# Reshaping a minibinder against Cas4

The binder covers a patch of the CRISPR-associated exonuclease Cas4 from Thermoproteaceae where strands, a helix and loops meet. Valines, leucines and a methionine offer a hydrophobic surface, with positively charged arginines nearby.

Target sequence: MTYKPTPKDVLELMWCPRYLWYMRHIPLPPTERMLAGKRAEAAAVRRLSAMLKAEPKLVYVDVGWARGVIDAVAKRRSPVEVKLGPRREIYRWQLYAEAYLLANALRMAVYEAYIYYIDRDQLDKYAIGPDELKTGEILLKKAKKVVEGPPPISSKTPKCGYCEYRNICEIAQA

Starting minibinder, 70 residues: MLTEEERRRQNAALIAKLRALLEAAKTDPEARRRYFALLDSVEPDPEIEFSDEEEDALFDIRLEAQKLEQ

Modelled complex:
Amino acid sequence: MTYKPTPKDVLELMWCPRYLWYMRHIPLPPTERMLAGKRAEAAAVRRLSAMLKAEPKLVYVDVGWARGVIDAVAKRRSPVEVKLGPRREIYRWQLYAEAYLLANALRMAVYEAYIYYIDRDQLDKYAIGPDELKTGEILLKKAKKVVEGPPPISSKTPKCGYCEYRNICEIAQA
Amino acid sequence: MLTEEERRRQNAALIAKLRALLEAAKTDPEARRRYFALLDSVEPDPEIEFSDEEEDALFDIRLEAQKLEQ
């Protein structure tokens, strides 16, 4: 089976390319935080049905070389990503990848995308134009190259201290 | 300028045509090309105003059709 990059891979790429590589080649069991986040996100998607004016369901998209699962689609046109926890600028890259996949898999215009923050009950809006769609495509391609290549070289940063791979990562141990 | 009734009829005919082409596209490459050409001519056209029910139908059609691209 040929590897297909996802918007989650884009998020991991932007956090640390070497982390993305580890996650795809040496997967670890999910942490309690990851499991709690997935449960909360699933519950929140069900609550968004009134806001979306549709049955809550995951939207699967595939453009052949890349794929994704979008938490919800607002107004029949706009991807919605659901997050537990604080706002983070890095999430917009995942959202741009979702917008690219939605627009190209379904052959429709996407003008807006959203992040819903569960604990704030807040919906942040992002404008989507040709540059954002192109960025999503580029980042999905970069994620594919990273996963299919050797472990990328990165710089040690403070986040390495709580990386799940810190004990085997030569960068984190340096 | 179309009346609301005329608009509903025109949009229903468009959706029916898309569904017929999508069904034919499962076995006929020419129907597949016609399907995507018709769909692309609809998006984005600000002169075409769809109801909520019509937008739902178009979204479902798009979901079904993505398998033709794979």
């Amino acid at each position: 089976m040929t590897y297909k990059p996802t918007p989650k891979d884009v998020l991991e790429l932007m956090w640390c390319p070497r982390y993305l590589w580890y996650m795809r080649h040496i997967p670890l069991p999910p942490t309690e935080r990851m499991l709690a986040g997935k449960r909360a996100e699933a519950a929140a998607v069900r609550r968004l049905s009134a806001m979306l004016k549709a049955e809550p369901k995951l939207v699967y998209v595939d453009v052949g070389w890349a794929r994704g699962v979008i938490d919800a689609v607002a107004k029949r046109r706009s991807p919605v990503e659901v997050k537990l926890g604080p706002r983070r600028e890095i999430y917009r890259w995942q959202l741009y990848a979702e917008a690219y996949l939605l627009a190209n898999a379904l052959r429709m215009a996407v003008y807006e995308a959203y992040i819903y923050y569960i604990d704030r009950d807040q919906l942040d809006k992002y404008a989507i134009g040709p540059d954002e769609l192109k960025t999503g495509e580029i980042l999905l391609k970069k994620a594919k190259k990273v996963v299919e290549g050797p472990p990328p070289i990165s710089s040690k940063t403070p986040k390495c201290g709580y990386c799940e791979y810190r004990n085997i990562c030569e960068i984190a141990q340096a | 300028m179309l009346t609301e009734e005329e608009r509903r009829r025109q949009n229903a005919a468009l959706i029916a045509k898309l569904r017929a082409l999508l069904e034919a596209a499962k076995t006929d490459p020419e129907a597949r090309r016609r399907y995507f050409a018709l769909l692309d001519s609809v998006e984005p056209d600000p002169e075409i105003e769809f109801s909520d029910e019509e937008e739902d139908a178009l979204f479902d059609i798009r979901l079904e059709a993505q398998k033709l691209e794979q």

Every structure here is predicted, and every binding outcome is inferred from those models, with nothing measured.

On the binder's third helix, F59 rests against target V59, V73, R76, L106 and M108, while R62, L63 and Q66 gather around target L106. Binder acids pair with target arginines: D40 and E69 with R107, E43 with R77, and D52 and D56 with R76.

Each mutant is compared with the parent, the best design so far. Its changes carry forward only if it becomes the new parent.

## D40R, D56Q and F59Y

My read on D to R at position 40, D to Q at 56 and F to Y at 59: probably a loss in predicted affinity. The parent's aspartates form salt bridges with target R107 and R76. Reversing one charge and removing the other may weaken that attraction, while tyrosine brings a hydroxyl to a largely hydrophobic site. The mutant has no reliable pose to confirm this.

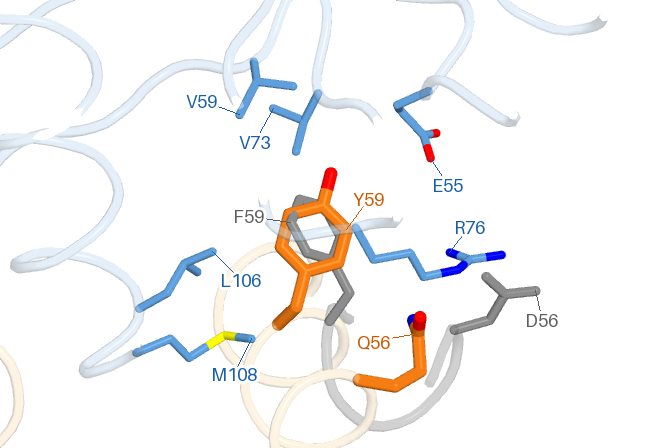
F to Y at 59 and D to Q at 56 near target V73, R76 and L106, with old side chains gray, new ones orange and target residues blue. In every panel, a dashed line is a polar contact in that particular model; the description keeps to bonds found in a majority of the models.

## E43I, D52V and F59M

E to I at position 43, D to V at 52 and F to M at 59 likely make a poorer binder, by prediction. Isoleucine and valine cannot replace the salt bridges to target R77 and R76, and methionine lacks the ring's broad packing face. Any of these could matter, as the mutant's placement is uncertain.

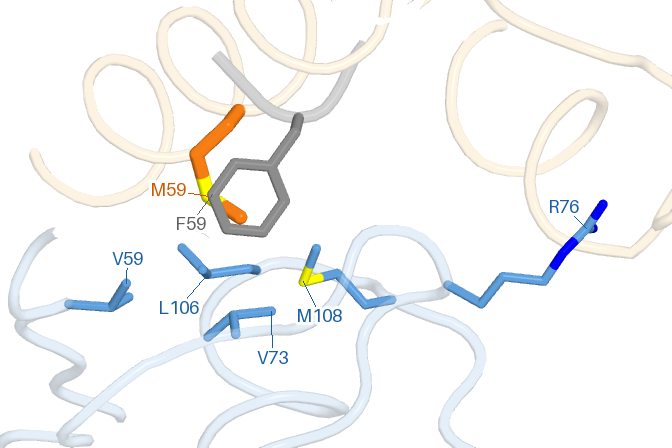
F to M at 59 among target V59, V73, R76, L106 and M108.

## E55R, Q66S and Q70L

For E to R at position 55, Q to S at 66 and Q to L at 70, the predicted call is reduced binding. No dependable complex emerges. The new arginine may repel target R76, and serine is probably too short for glutamine's hydrogen bonds to the backbone of target Y60 and D62. The parent's Q70 only grazes target D62.

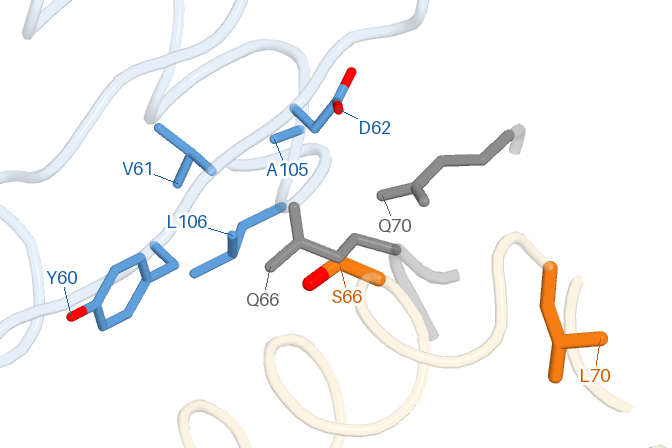
Q to S at 66 and Q to L at 70 near target Y60, D62 and L106.

## F36Q, D52E and R62G

Evaluated together, F to Q at position 36, D to E at 52 and R to G at 62 hurt predicted binding. In the parent, F36 leans on target R107, and R62 hydrogen-bonds to the backbone of target L106. Position 52 stays acidic, but glycine removes a side chain and may loosen the helix. The new contacts are unresolved.

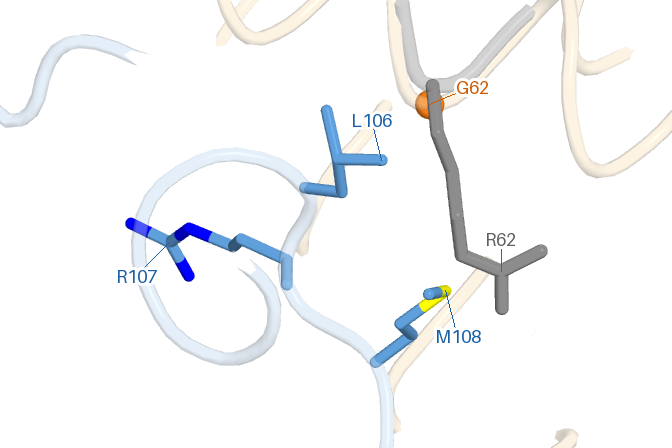
R to G at 62, overlaid on the parent's pose, beside target L106, R107 and M108.

## Y35F, E43D and E55M

With Y to F at position 35, E to D at 43 and E to M at 55, the modelled binder appears to outbind the parent. In the binder's loop, D43 keeps the salt bridge to target R77 and the contact with M108, and adds a hydrogen bond to the backbone of target A109. Binder R62 gains a hydrogen bond to target R107's backbone and no longer sits close to target R77.

Binder M55 lies against target R76 as the glutamate did, and position 35 makes no steady contact either way. The shorter acid may fit better, though its effect is not isolated. This mutant becomes the parent.

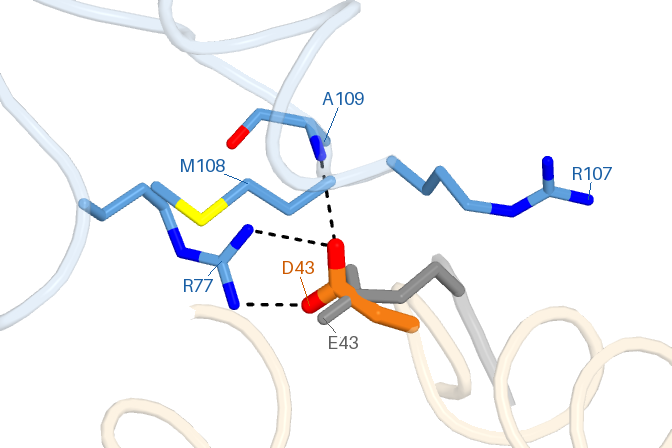
E to D at 43 beside target R77, M108 and A109.

## D52Q, F59L and R62K

I read D to Q at position 52, F to L at 59 and R to K at 62 as a probable large loss in computed affinity. Glutamine gives up the salt bridge to target R76, and leucine offers less packing surface. Lysine stays positive but may miss arginine's hydrogen bonds to the backbone of target L106 and R107. Without a trustworthy pose, these remain inferences.

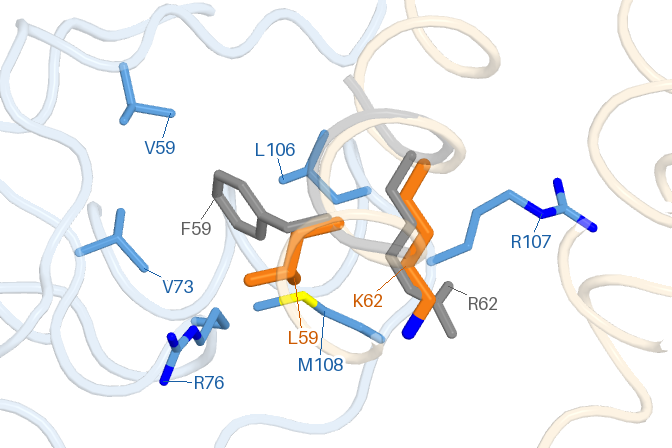
R to K at 62 and F to L at 59, on the parent's pose, near target V73, L106 and M108.

## P44L, F59W and A65G

P to L at position 44, F to W at 59 and A to G at 65 likely make a far better binder, by prediction. Binder W59 retains phenylalanine's contacts with target V73, R76, L106 and M108, extends to target V59, L102 and E55, and hydrogen-bonds to that glutamate. Tryptophan's larger ring and NH donor plausibly suit a hydrophobic site with an acidic edge.

Binder position 44 loses a glancing contact with target A109 and Y111, while position 65 has no steady contact before or after. Elsewhere, binder L39 meets target R107, and D43 shifts its packing from target M108 to A109. Binder R62 loses its bond to target R107 and again sits near R77. Tryptophan is the likeliest contributor but is not tested alone. All three changes enter the new parent.

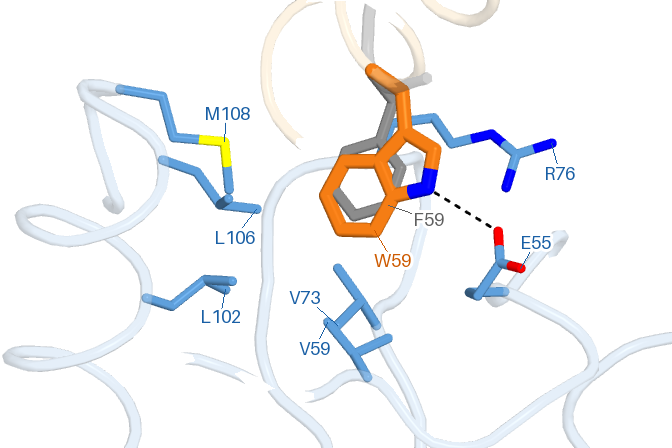
F to W at 59 among target E55, V59, V73, L102 and L106.

## F36E, R62D and E69K

For F to E at position 36, R to D at 62 and E to K at 69, the prediction is sharply reduced binding. The parent's F36 and E69 both engage target R107, which lysine could repel. Aspartate cannot donate arginine's hydrogen bond to target L106. The model leaves this mutant's position unsettled.

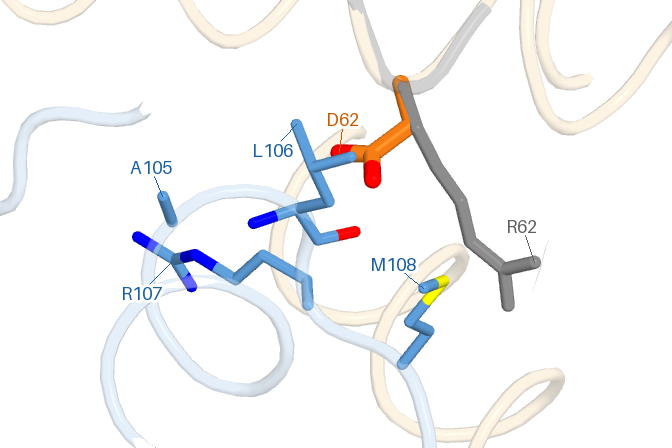
R to D at 62, on the parent's pose, near target L106 and M108.

## L39F, D43Y and R62H

Assessed together, L to F at position 39, D to Y at 43 and R to H at 62 badly hurt computed binding. Tyrosine removes the charge that pairs with target R77, phenylalanine may crowd target R107, and histidine may fall short of target L106. No convincing pose distinguishes these explanations.

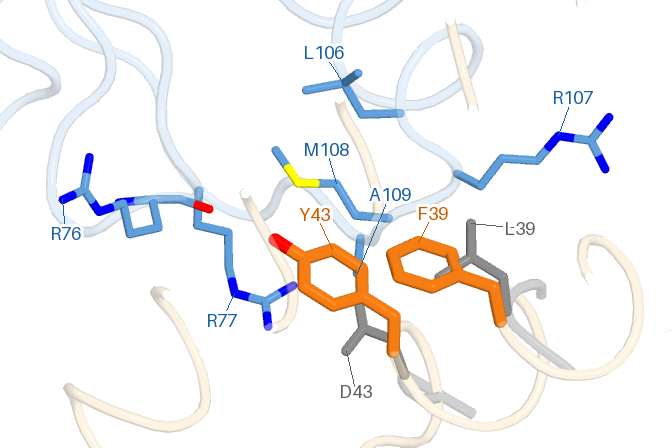
D to Y at 43 and L to F at 39, on the parent's pose, near target R77, R107 and A109.

## L39Y, R62H and E69K

With L to Y at position 39, R to H at 62 and E to K at 69, the modelled binder appears to fall far behind the parent. The original residues all hold target L106 or R107. Added bulk, shorter reach and reversed charge could each disturb that grip, though the new arrangement is unclear.

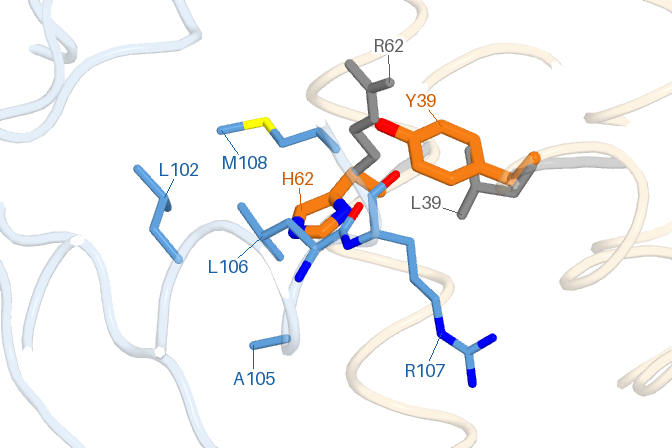
R to H at 62 and L to Y at 39, on the parent's pose, beside target L106 and R107.

## D43Y, Q66N and Q70K

My read on D to Y at position 43, Q to N at 66 and Q to K at 70: probably a large drop in predicted affinity. The mutant cannot be placed reliably. It loses the acid linking target R77 and A109, and its shorter amide may miss the backbone of target Y60 and D62. Position 70 has little contact to lose.

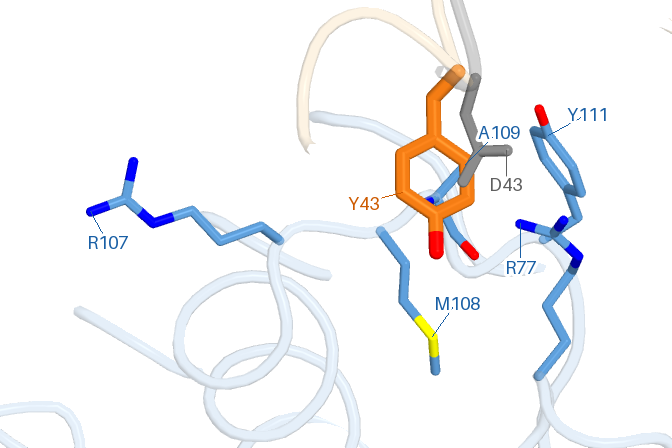
D to Y at 43, on the parent's pose, near target R77 and A109.

## L39I, D56L and L63I

L to I at position 39, D to L at 56 and L to I at 63 likely make a far poorer binder in the model. Position 56 can no longer form its salt bridge with target R76. Isoleucine branches nearer the backbone than leucine, which may alter helical packing against target R107 and L106, but no firm pose shows this.

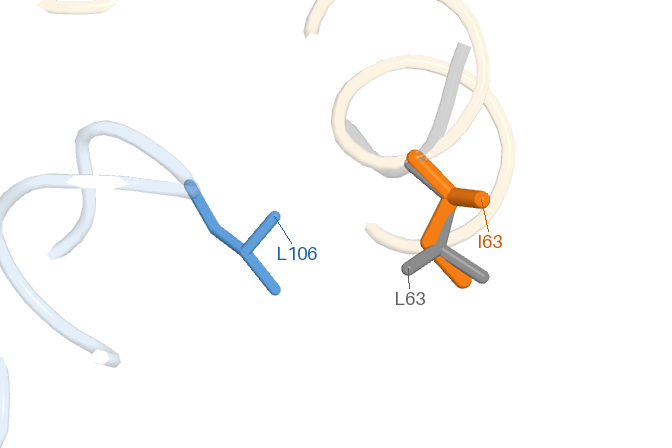
L to I at 63, on the parent's pose, beside target L106.

## L39F, M55A and L63R

For L to F at position 39, M to A at 55 and L to R at 63, the predicted call is much weaker binding. Alanine probably forfeits methionine's packing against target R76, arginine brings charge toward hydrophobic target L106, and phenylalanine adds bulk near target R107. The resulting geometry is uncertain.

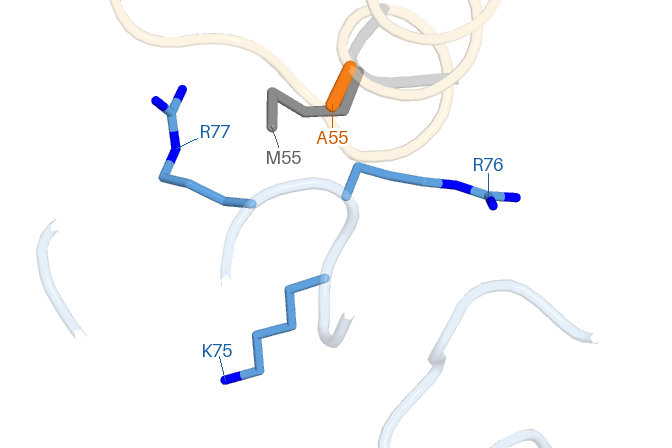
M to A at 55, on the parent's pose, beside target K75, R76 and R77.

## M55I, R62L and Q66E

On evaluation, M to I at position 55, R to L at 62 and Q to E at 66 greatly hurt predicted binding. Leucine and charged glutamate cannot donate side-chain hydrogen bonds, so the links to the backbone of target L106, Y60 and D62 probably suffer. Isoleucine may also fit target R76 differently. No clear binding mode emerges.

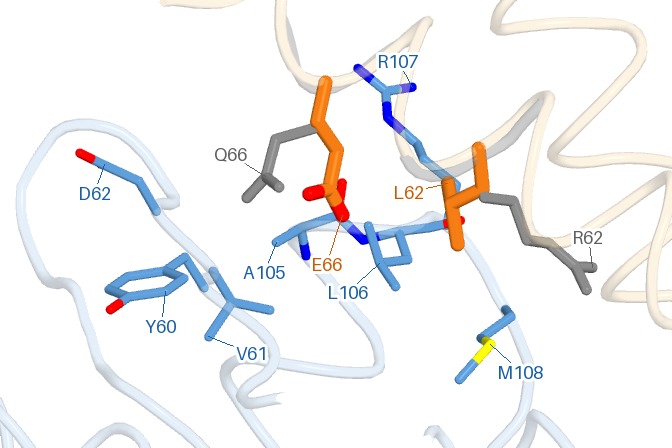
R to L at 62 and Q to E at 66, on the parent's pose, near target Y60, D62 and L106.

## F36Y, D52I and R62S

With F to Y at position 36, D to I at 52 and R to S at 62, the binder is predicted to trail the parent by a wide margin. The parent's D52 now pairs with target K53, which isoleucine cannot do. Serine probably cannot reach target L106 and M108, and tyrosine adds a hydroxyl near target R107. The pose is too doubtful to say more.

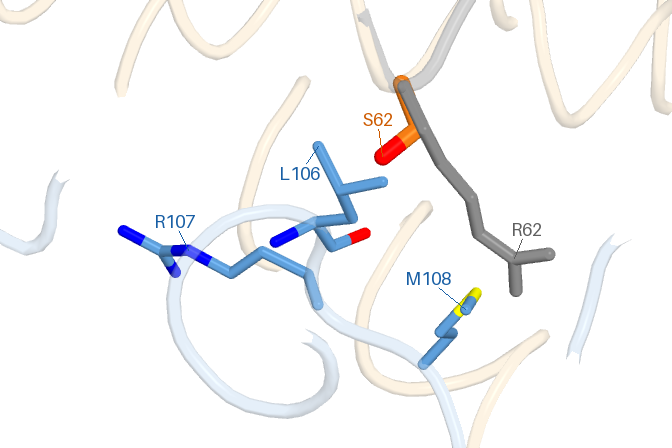
R to S at 62, on the parent's pose, beside target L106, R107 and M108.

## What this surface asks of a binder

The best design combines Y to F at position 35, E to D at 43, P to L at 44, E to M at 55, F to W at 59 and A to G at 65. It is predicted to bind far better than the start, through a confidently modelled interface.

Final sequence: MLTEEERRRQNAALIAKLRALLEAAKTDPEARRRFFALLDSVDLDPEIEFSDEEMDALWDIRLEGQKLEQ

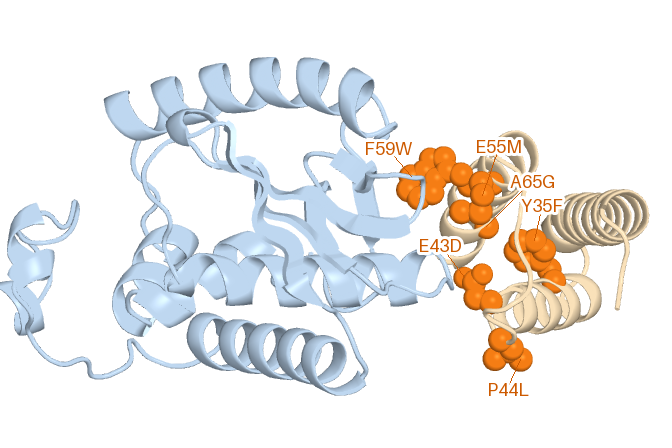
The final complex, with Cas4 pale blue, the binder pale orange and changed side chains as orange spheres.

The predictions favor a large aromatic with a hydrogen-bond donor at binder position 59, flanked by M55 and L63 for packing. They also favor long donors, binder R62 and Q66, that reach the target's backbone. Around this center, binder acids meet target bases: D40 and E69 at R107, a short D43 at R77, D52 at K53 and D56 at R76. Binder F36 and L39 add packing against target R107.

The models disfavor mutants that strip those acids, put positive charge beside target arginines, shrink position 59, or replace binder R62 or Q66. Because every mutant combines changes, these position-by-position preferences remain inferences.